# Side-chain replacements in a minibinder for a Toprim-like target

The target was a Toprim-like protein from Nitrobacteraceae.

Target sequence: MGLNGVRKLIFNQDAVSQAKNIYICEGVTDTLSATEMGLTAIGLTGASTTFSTNLLRSMRSKTAYIIPDNDEAGKAMEARVTALFRRAGIQFVVQRVPHGKDLNDYLVWRKQK

Starting binder sequence: QSKKEREKLKKQFEKIFGNIYEKLKEAKKNGLGETHFLREILAAARKAAKSPEEKKQLLGQFAKLVVEIFNQ

Co-folded model of the target and the binder:
């Protein structure tokens, strides 16, 4: 839309101020799952979701944990977000979902063990 | 799940969350943060759902609405 009217916000982005470790999830549902687990999480709302300059600046004092899905969309998200964070000077770790397609699959599988 | 059960869950979602679309727009307009809505949505889903599976479905419907609004 317009420069001041861009509406591609990060879901739950207010949470960045609340913790030193911020989990970066691919969508709203993964963000909700992480939040119920007690993690401080924010979520991309689509493939074209971008981080505002102000949000990137606030994240420089944090450690980001990027949680890509185990599929082609997750690979694309990982590549885009890691490149962005590297340019912005944000510390990050990529965490692989050890089992299943996404964080929720892993949690279900882990509880069954 | 049957088509009838999915329609029931949709009606439950609308009843619990009211006019979710207008609430999200109002919250953005009036300075209420997404964190406030997240807490309320999680609490409402916990209260409304009869099972973990139903809660997941209700939160999925909410997630779709958020994506629609954020892409406007």
């Amino acid at each position: 839309m317009g420069l001041n009217g861009v509406r591609k916000l990060i879901f739950n982005q207010d949470a960045v101020s609340q913790a030193k470790n911020i989990y970066i999830c691919e969508g709203v549902t993964d963000t909700l799952s992480a939040t119920e687990m007690g993690l401080t999480a924010i979520g991309l709302t689509g493939a074209s979701t971008t981080f505002s300059t102000n949000l990137l600046r606030s994240m420089r004092s944090k450690t980001a944990y990027i949680i890509p899905d185990n599929d082609e969309a997750g690979k694309a998200m990982e590549a885009r977000v890691t490149a962005l964070f590297r340019r912005a000077g944000i510390q990050f770790v990529v965490q692989r979902v050890p089992h299943g397609k996404d964080l929720n699959d892993y949690l279900v599988w882990r509880k069954q063990k | 799940q049957s088509k009838k059960e999915r329609e029931k869950l949709k009606k439950q979602f609308e009843k619990i969350f009211g006019n979710i679309y207008e609430k999200l727009k109002e919250a953005k307009k009036n300075g209420l943060g997404e964190t406030h809505f997240l807490r309320e949505i999680l609490a409402a889903a916990r209260k409304a759902a009869k099972s973990p599976e139903e809660k997941k479905q209700l939160l999925g419907q909410f997630a779709k609405l958020v994506v629609e609004i954020f892409n406007q």

All structures here were computed rather than measured, so every effect on binding is a prediction.

1. The first variant was T35S/K55F/V66I. Binder T35 had hydrogen-bonded to target N12, K55 had formed a salt bridge with target E36, and V66 had rested on target F11 and V28. The variant scored above the starting design and became the running best. In a shifted pose, S35 hydrogen-bonded to target N12 and D14, I66 kept F11, and F55 lay against target E36, L107 and K111. The ring's broad contact may have outweighed the lost salt bridge, though no replacement was tested alone.

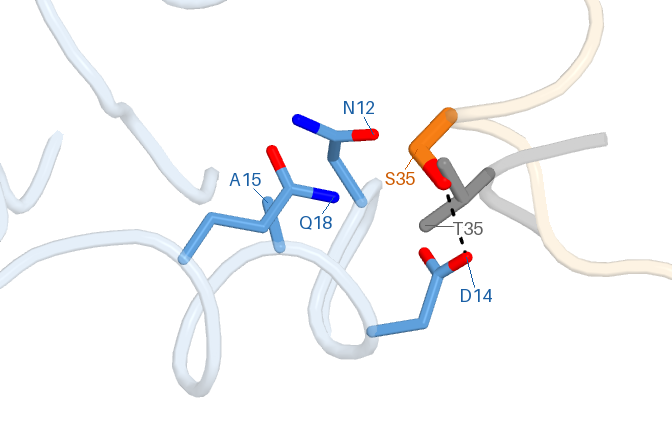
Binder T35S beside target N12, D14 and Q18, with the old side chain gray, the new one orange and target residues blue. In every panel, a dashed line is a polar contact in that particular model; only those that persist from model to model count as bonds in the text.

2. S35K/P52I changed the binder serine bonded to target N12 and D14, and a proline lying against target V108, K111 and Q112. It scored far below the running best and was dropped. No reliable pose emerged. Lysine may have been too long for the serine's site, or the proline's compact ring may have been needed.

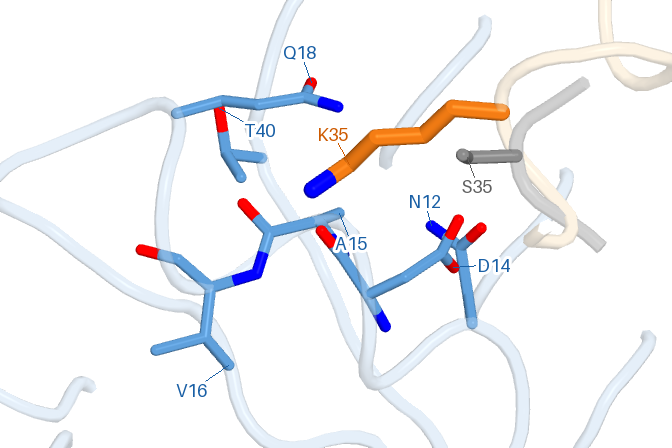
Binder S35K, laid onto the earlier design's pose, near target N12, D14 and Q18.

3. In L38I/N71E, the binder's old leucine had touched target L32 and T35, while the asparagine had no steady partner. The pair was predicted to be helpful and was carried forward. I38 added target F11 to the leucine's contacts, and E71 formed a salt bridge with target K8. Isoleucine branches closer to the backbone, which may have suited this largely nonpolar patch.

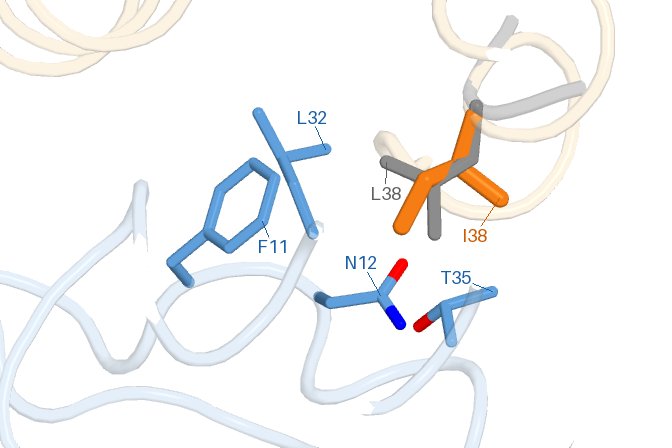
Binder L38I among target F11, N12, L32 and T35.

4. E34R/F70V replaced two binder residues. E34 had leaned on target F11 and N12, bonding to the N12 backbone close to the like charge of target D14, and F70 had only grazed target L9. The prediction was strongly harmful, and the running best stood. The model found no dependable pose. Arginine might seem a natural partner for D14, but its bulk, or the loss of the large F70 ring, may have disturbed the fit.

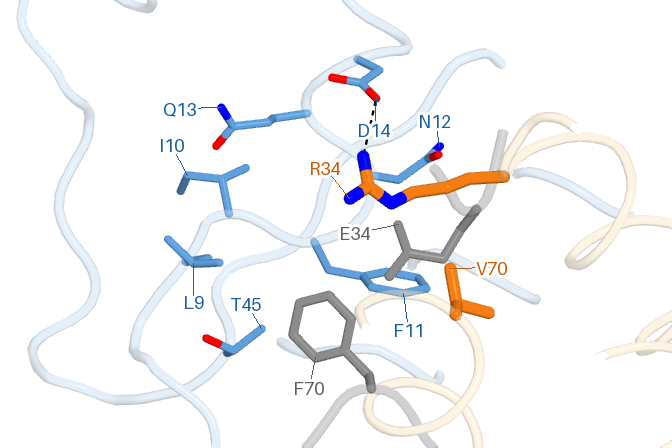
Binder E34R/F70V with target L9, F11, N12 and D14.

5. I38L/F55R/L59N altered three hydrophobic binder contacts: I38 with target F11, L32 and T35, F55 with target E36, L107 and K111, and L59 with target L32. This variant scored far below the running best and was discarded. Its placement on the target was uncertain. Since L38 had been tolerated earlier, the likelier cause was putting polar side chains at 55 and 59, against nonpolar surface.

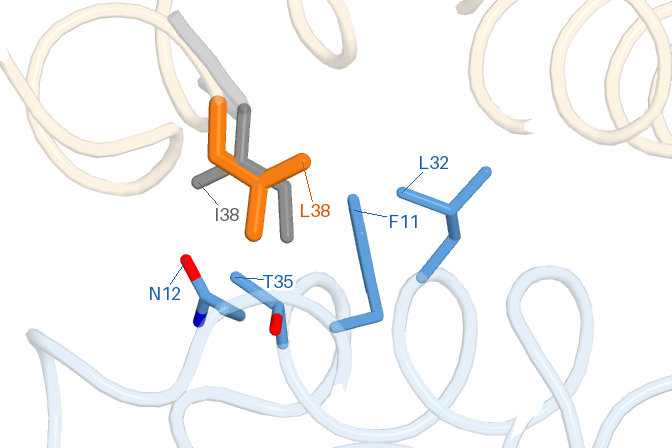
Binder I38L beside target F11, L32 and T35.

6. Before S35T/R46N, binder S35 had hydrogen-bonded to target N12, D14 and Q18, and R46 had formed a salt bridge with target E36. The replacements were predicted to be harmful and were not kept. T35 bonded to N12 and D14 but missed Q18, while N46 made only a hydrogen bond to E36. Giving up the charge pair plausibly cost something, as may threonine's extra methyl group.

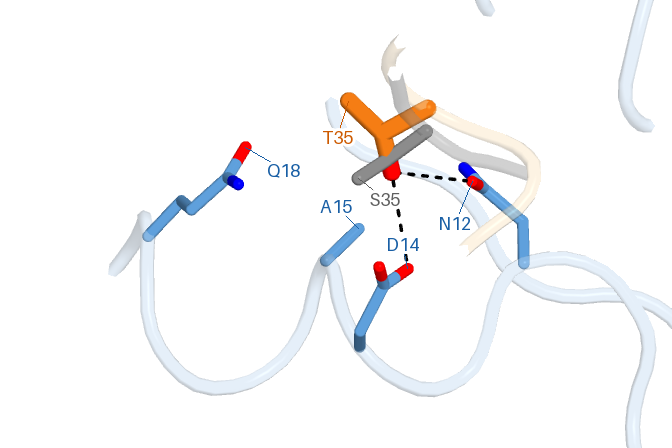
Binder S35T near target N12, D14 and Q18.

7. G33P/E71S replaced a binder loop glycine that had brushed target D14, along with the glutamate paired with target K8. It scored above the running best and took its place. P33 settled against D14 and binder I38 gained target N12, while S71 had no steady contact. Proline may have stiffened the loop usefully. The K8 salt bridge appeared dispensable, which suggested that I38 had mattered more in variant 3.

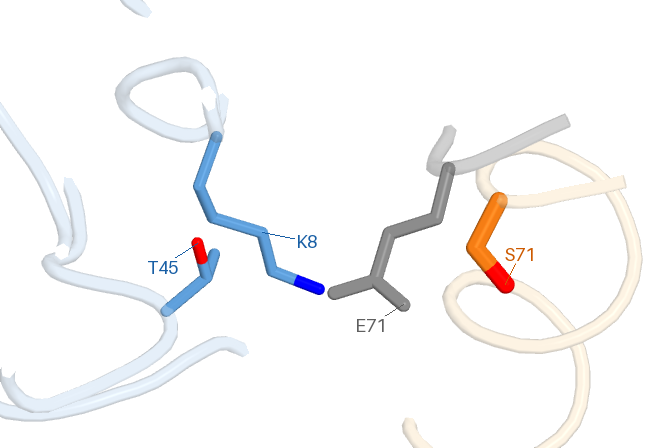
Binder E71S with target K8 and T45.

8. S35H/F62Y changed the binder serine bonded to target N12 and D14, and a phenylalanine in light contact with target L32. The variant scored below the running best and was set aside. H35 kept the backbone hydrogen bond to N12 but lost D14, and Y62 made no lasting target contact. The result was consistent with position 35 favoring a small side chain, although tyrosine's added hydroxyl could also have been responsible.

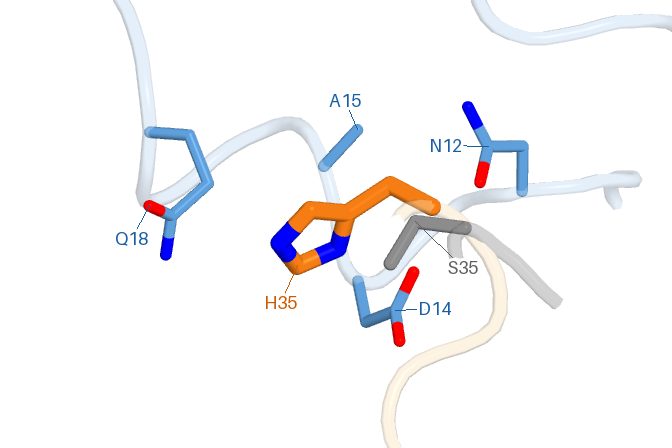
Binder S35H beside target N12, D14 and Q18.

9. In K56G/L65M, binder K56 had lain against target N104 and V108 and formed a salt bridge with target D105, whereas L65 had no steady target contact. Together the replacements were predicted to be helpful, giving a new running best. G56 made a backbone hydrogen bond to N104, binder E53 gained a hydrogen bond to target Q112, and M65 stayed off the interface. Removing the long side chain may have let the helix approach more closely.

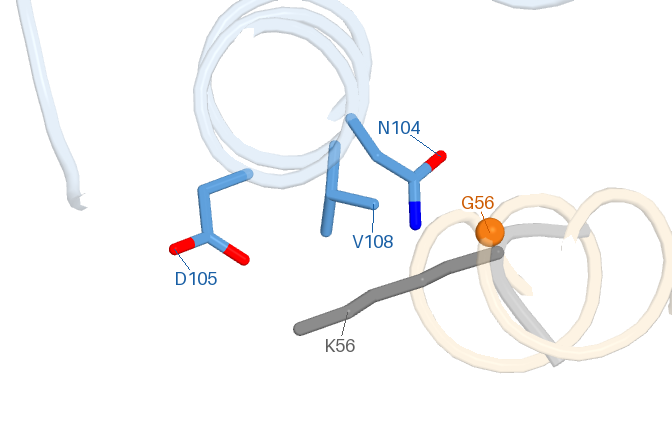
Binder K56G near target N104, D105 and V108.

10. Next came E14K/E53K/G60Y. Binder E14 had no regular partner on the target, E53 had touched target V108 and bonded to Q112, and G60 had skimmed target T29. The trio scored above the running best and replaced it. Y60 packed against T29, and binder F37 picked up target F11. K14 made no steady contact and K53 only grazed V108, so the added aromatic contacts offered the simplest explanation, though the change in charge could have contributed.

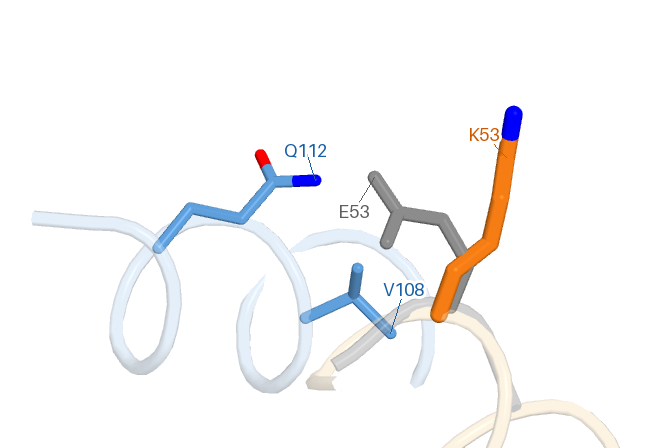
Binder E53K with target V108 and Q112.

11. F55L/G56L replaced the binder ring resting on target E36, L107 and K111, and the glycine whose backbone bonded to target N104. It was predicted to be very harmful and was dropped. L55 no longer reached L107. L56 touched N104 and target V108 but lost the hydrogen bond, and binder F37 lost target F11. This site seemed to prefer a broad ring with a very small neighbor over two medium side chains.

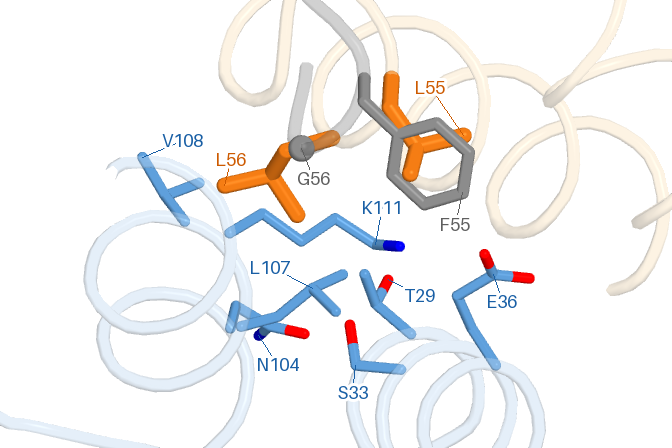
Binder F55L/G56L among target E36, N104, L107, V108 and K111.

12. E34Q/V67N changed binder E34, which had sat against target F11 and N12 near the negative D14, and V67, which had touched target V28. The pair was predicted to be harmless but no improvement, so the running best stayed. Q34 kept both packing contacts and added hydrogen bonds involving N12 and D14, while N67 only brushed target V28 and T45. A gain at one site may have offset a loss at the other, or both may have mattered little.

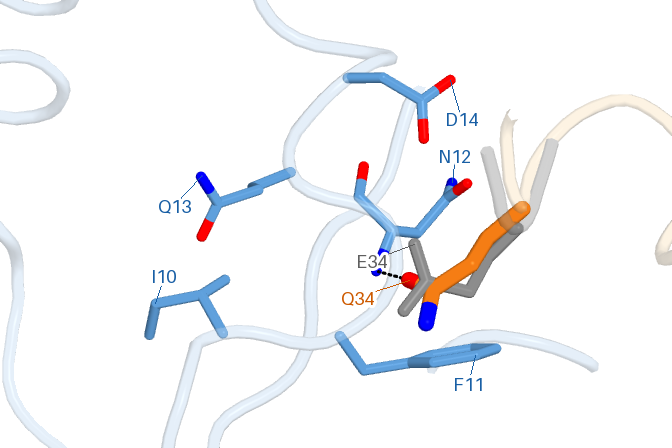
Binder E34Q near target F11, N12 and D14.

13. In L42Y/R46K/F62W, binder L42 had packed against target T35 and E36, R46 had paired with E36, and F62 had lightly touched target L32. The variant scored far below the running best and was not retained. No trustworthy pose was obtained. Lysine preserved the positive charge, so crowding by the two larger aromatic residues was a reasonable suspect, though arginine's geometry may also have mattered.

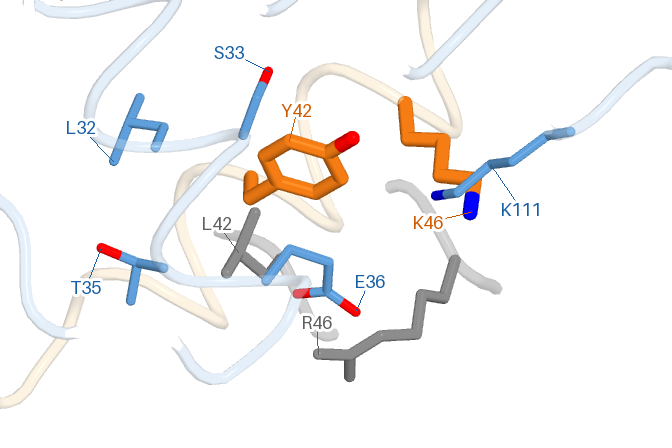
Binder L42Y/R46K with target L32, T35, E36 and K111.

14. I38H/P52S replaced the binder isoleucine nestled among target F11, N12, L32 and T35, and the proline against target K111 and Q112. The predicted effect was severely harmful, leaving the running best unchanged. The model could not place this binder with confidence. A polar histidine probably suited the hydrophobic patch poorly, and serine lacked proline's rigidity and nonpolar surface.

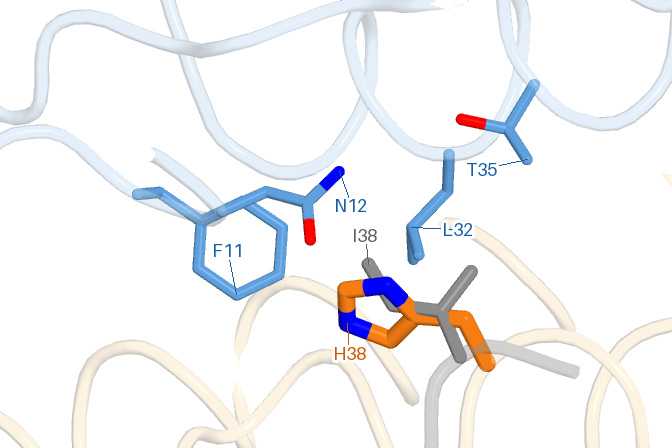
Binder I38H, laid onto the earlier design's pose, among target F11, N12, L32 and T35.

15. With E34Q/F37T/K64Q, binder E34 had touched target F11 and N12, F37 had touched F11, and K64 had no steady partner. The variant scored about level with the running best and was not adopted. Q34 again bonded to the target's N12 backbone, while T37 and Q64 made no stable contacts. Losing the F37 contact appeared affordable, which pointed toward Y60 as the more useful ring in variant 10.

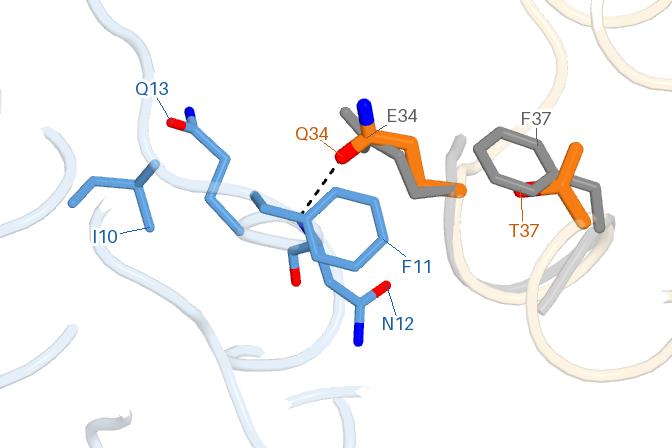
Binder E34Q/F37T beside target F11, N12 and Q13.

16. L42M/P52Q changed binder L42, against target T35 and E36, and P52, against target K111 and Q112. It scored far below the running best and was discarded. M42 traded T35 for target L32, and Q52 kept the proline's partners. Elsewhere, binder I38 lost target T35 and F55 lost K111. These modest shifts did not fully explain the drop, though two more flexible side chains may have loosened the fit.

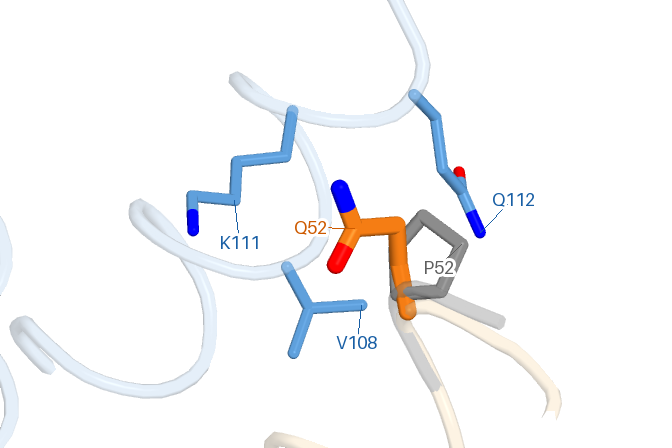
Binder P52Q near target V108, K111 and Q112.

The best design overall was variant 10, which scored far above the start and had a confidently predicted interface. It carried E14K/G33P/T35S/L38I/E53K/K55F/K56G/G60Y/L65M/V66I/N71S.

Final binder sequence: QSKKEREKLKKQFKKIFGNIYEKLKEAKKNGLPESHFIREILAAARKAAKSPKEFGQLLYQFAKMIVEIFSQ

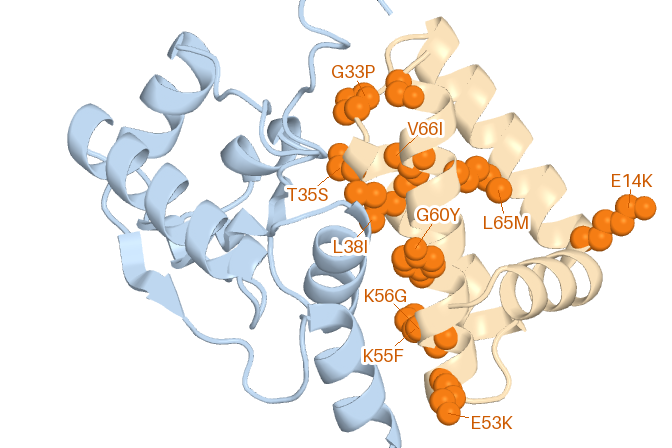
The whole final complex, with the target pale blue, the binder pale orange and side chains that differ from the start as orange spheres.

The predictions favored a hydrophobic face covering target F11, V28, T29 and L32, supplied by binder I38, L59, Y60, A63, I66 and V67. Beside it, they favored leucine at binder position 42, against target T35 and E36, and arginine at 46 to pair with E36. Along the target's C-terminal helix, the preferred arrangement was a compact proline at 52, a broad ring at 55 reaching L107 and K111, and glycine at 56 next to N104. Near target N12 and D14, the models favored a small serine at binder position 35 and accepted glutamate or glutamine at 34.

The predictions argued against larger side chains at binder positions 35, 56 and 62, polar ones at 38, 55 and 59, and replacing L42 or P52. Salt bridges to target K8 and D105 appeared expendable. Because every variant combined replacements, these preferences remain inferences, best supported where several variants agreed, as at positions 35, 52 and 55.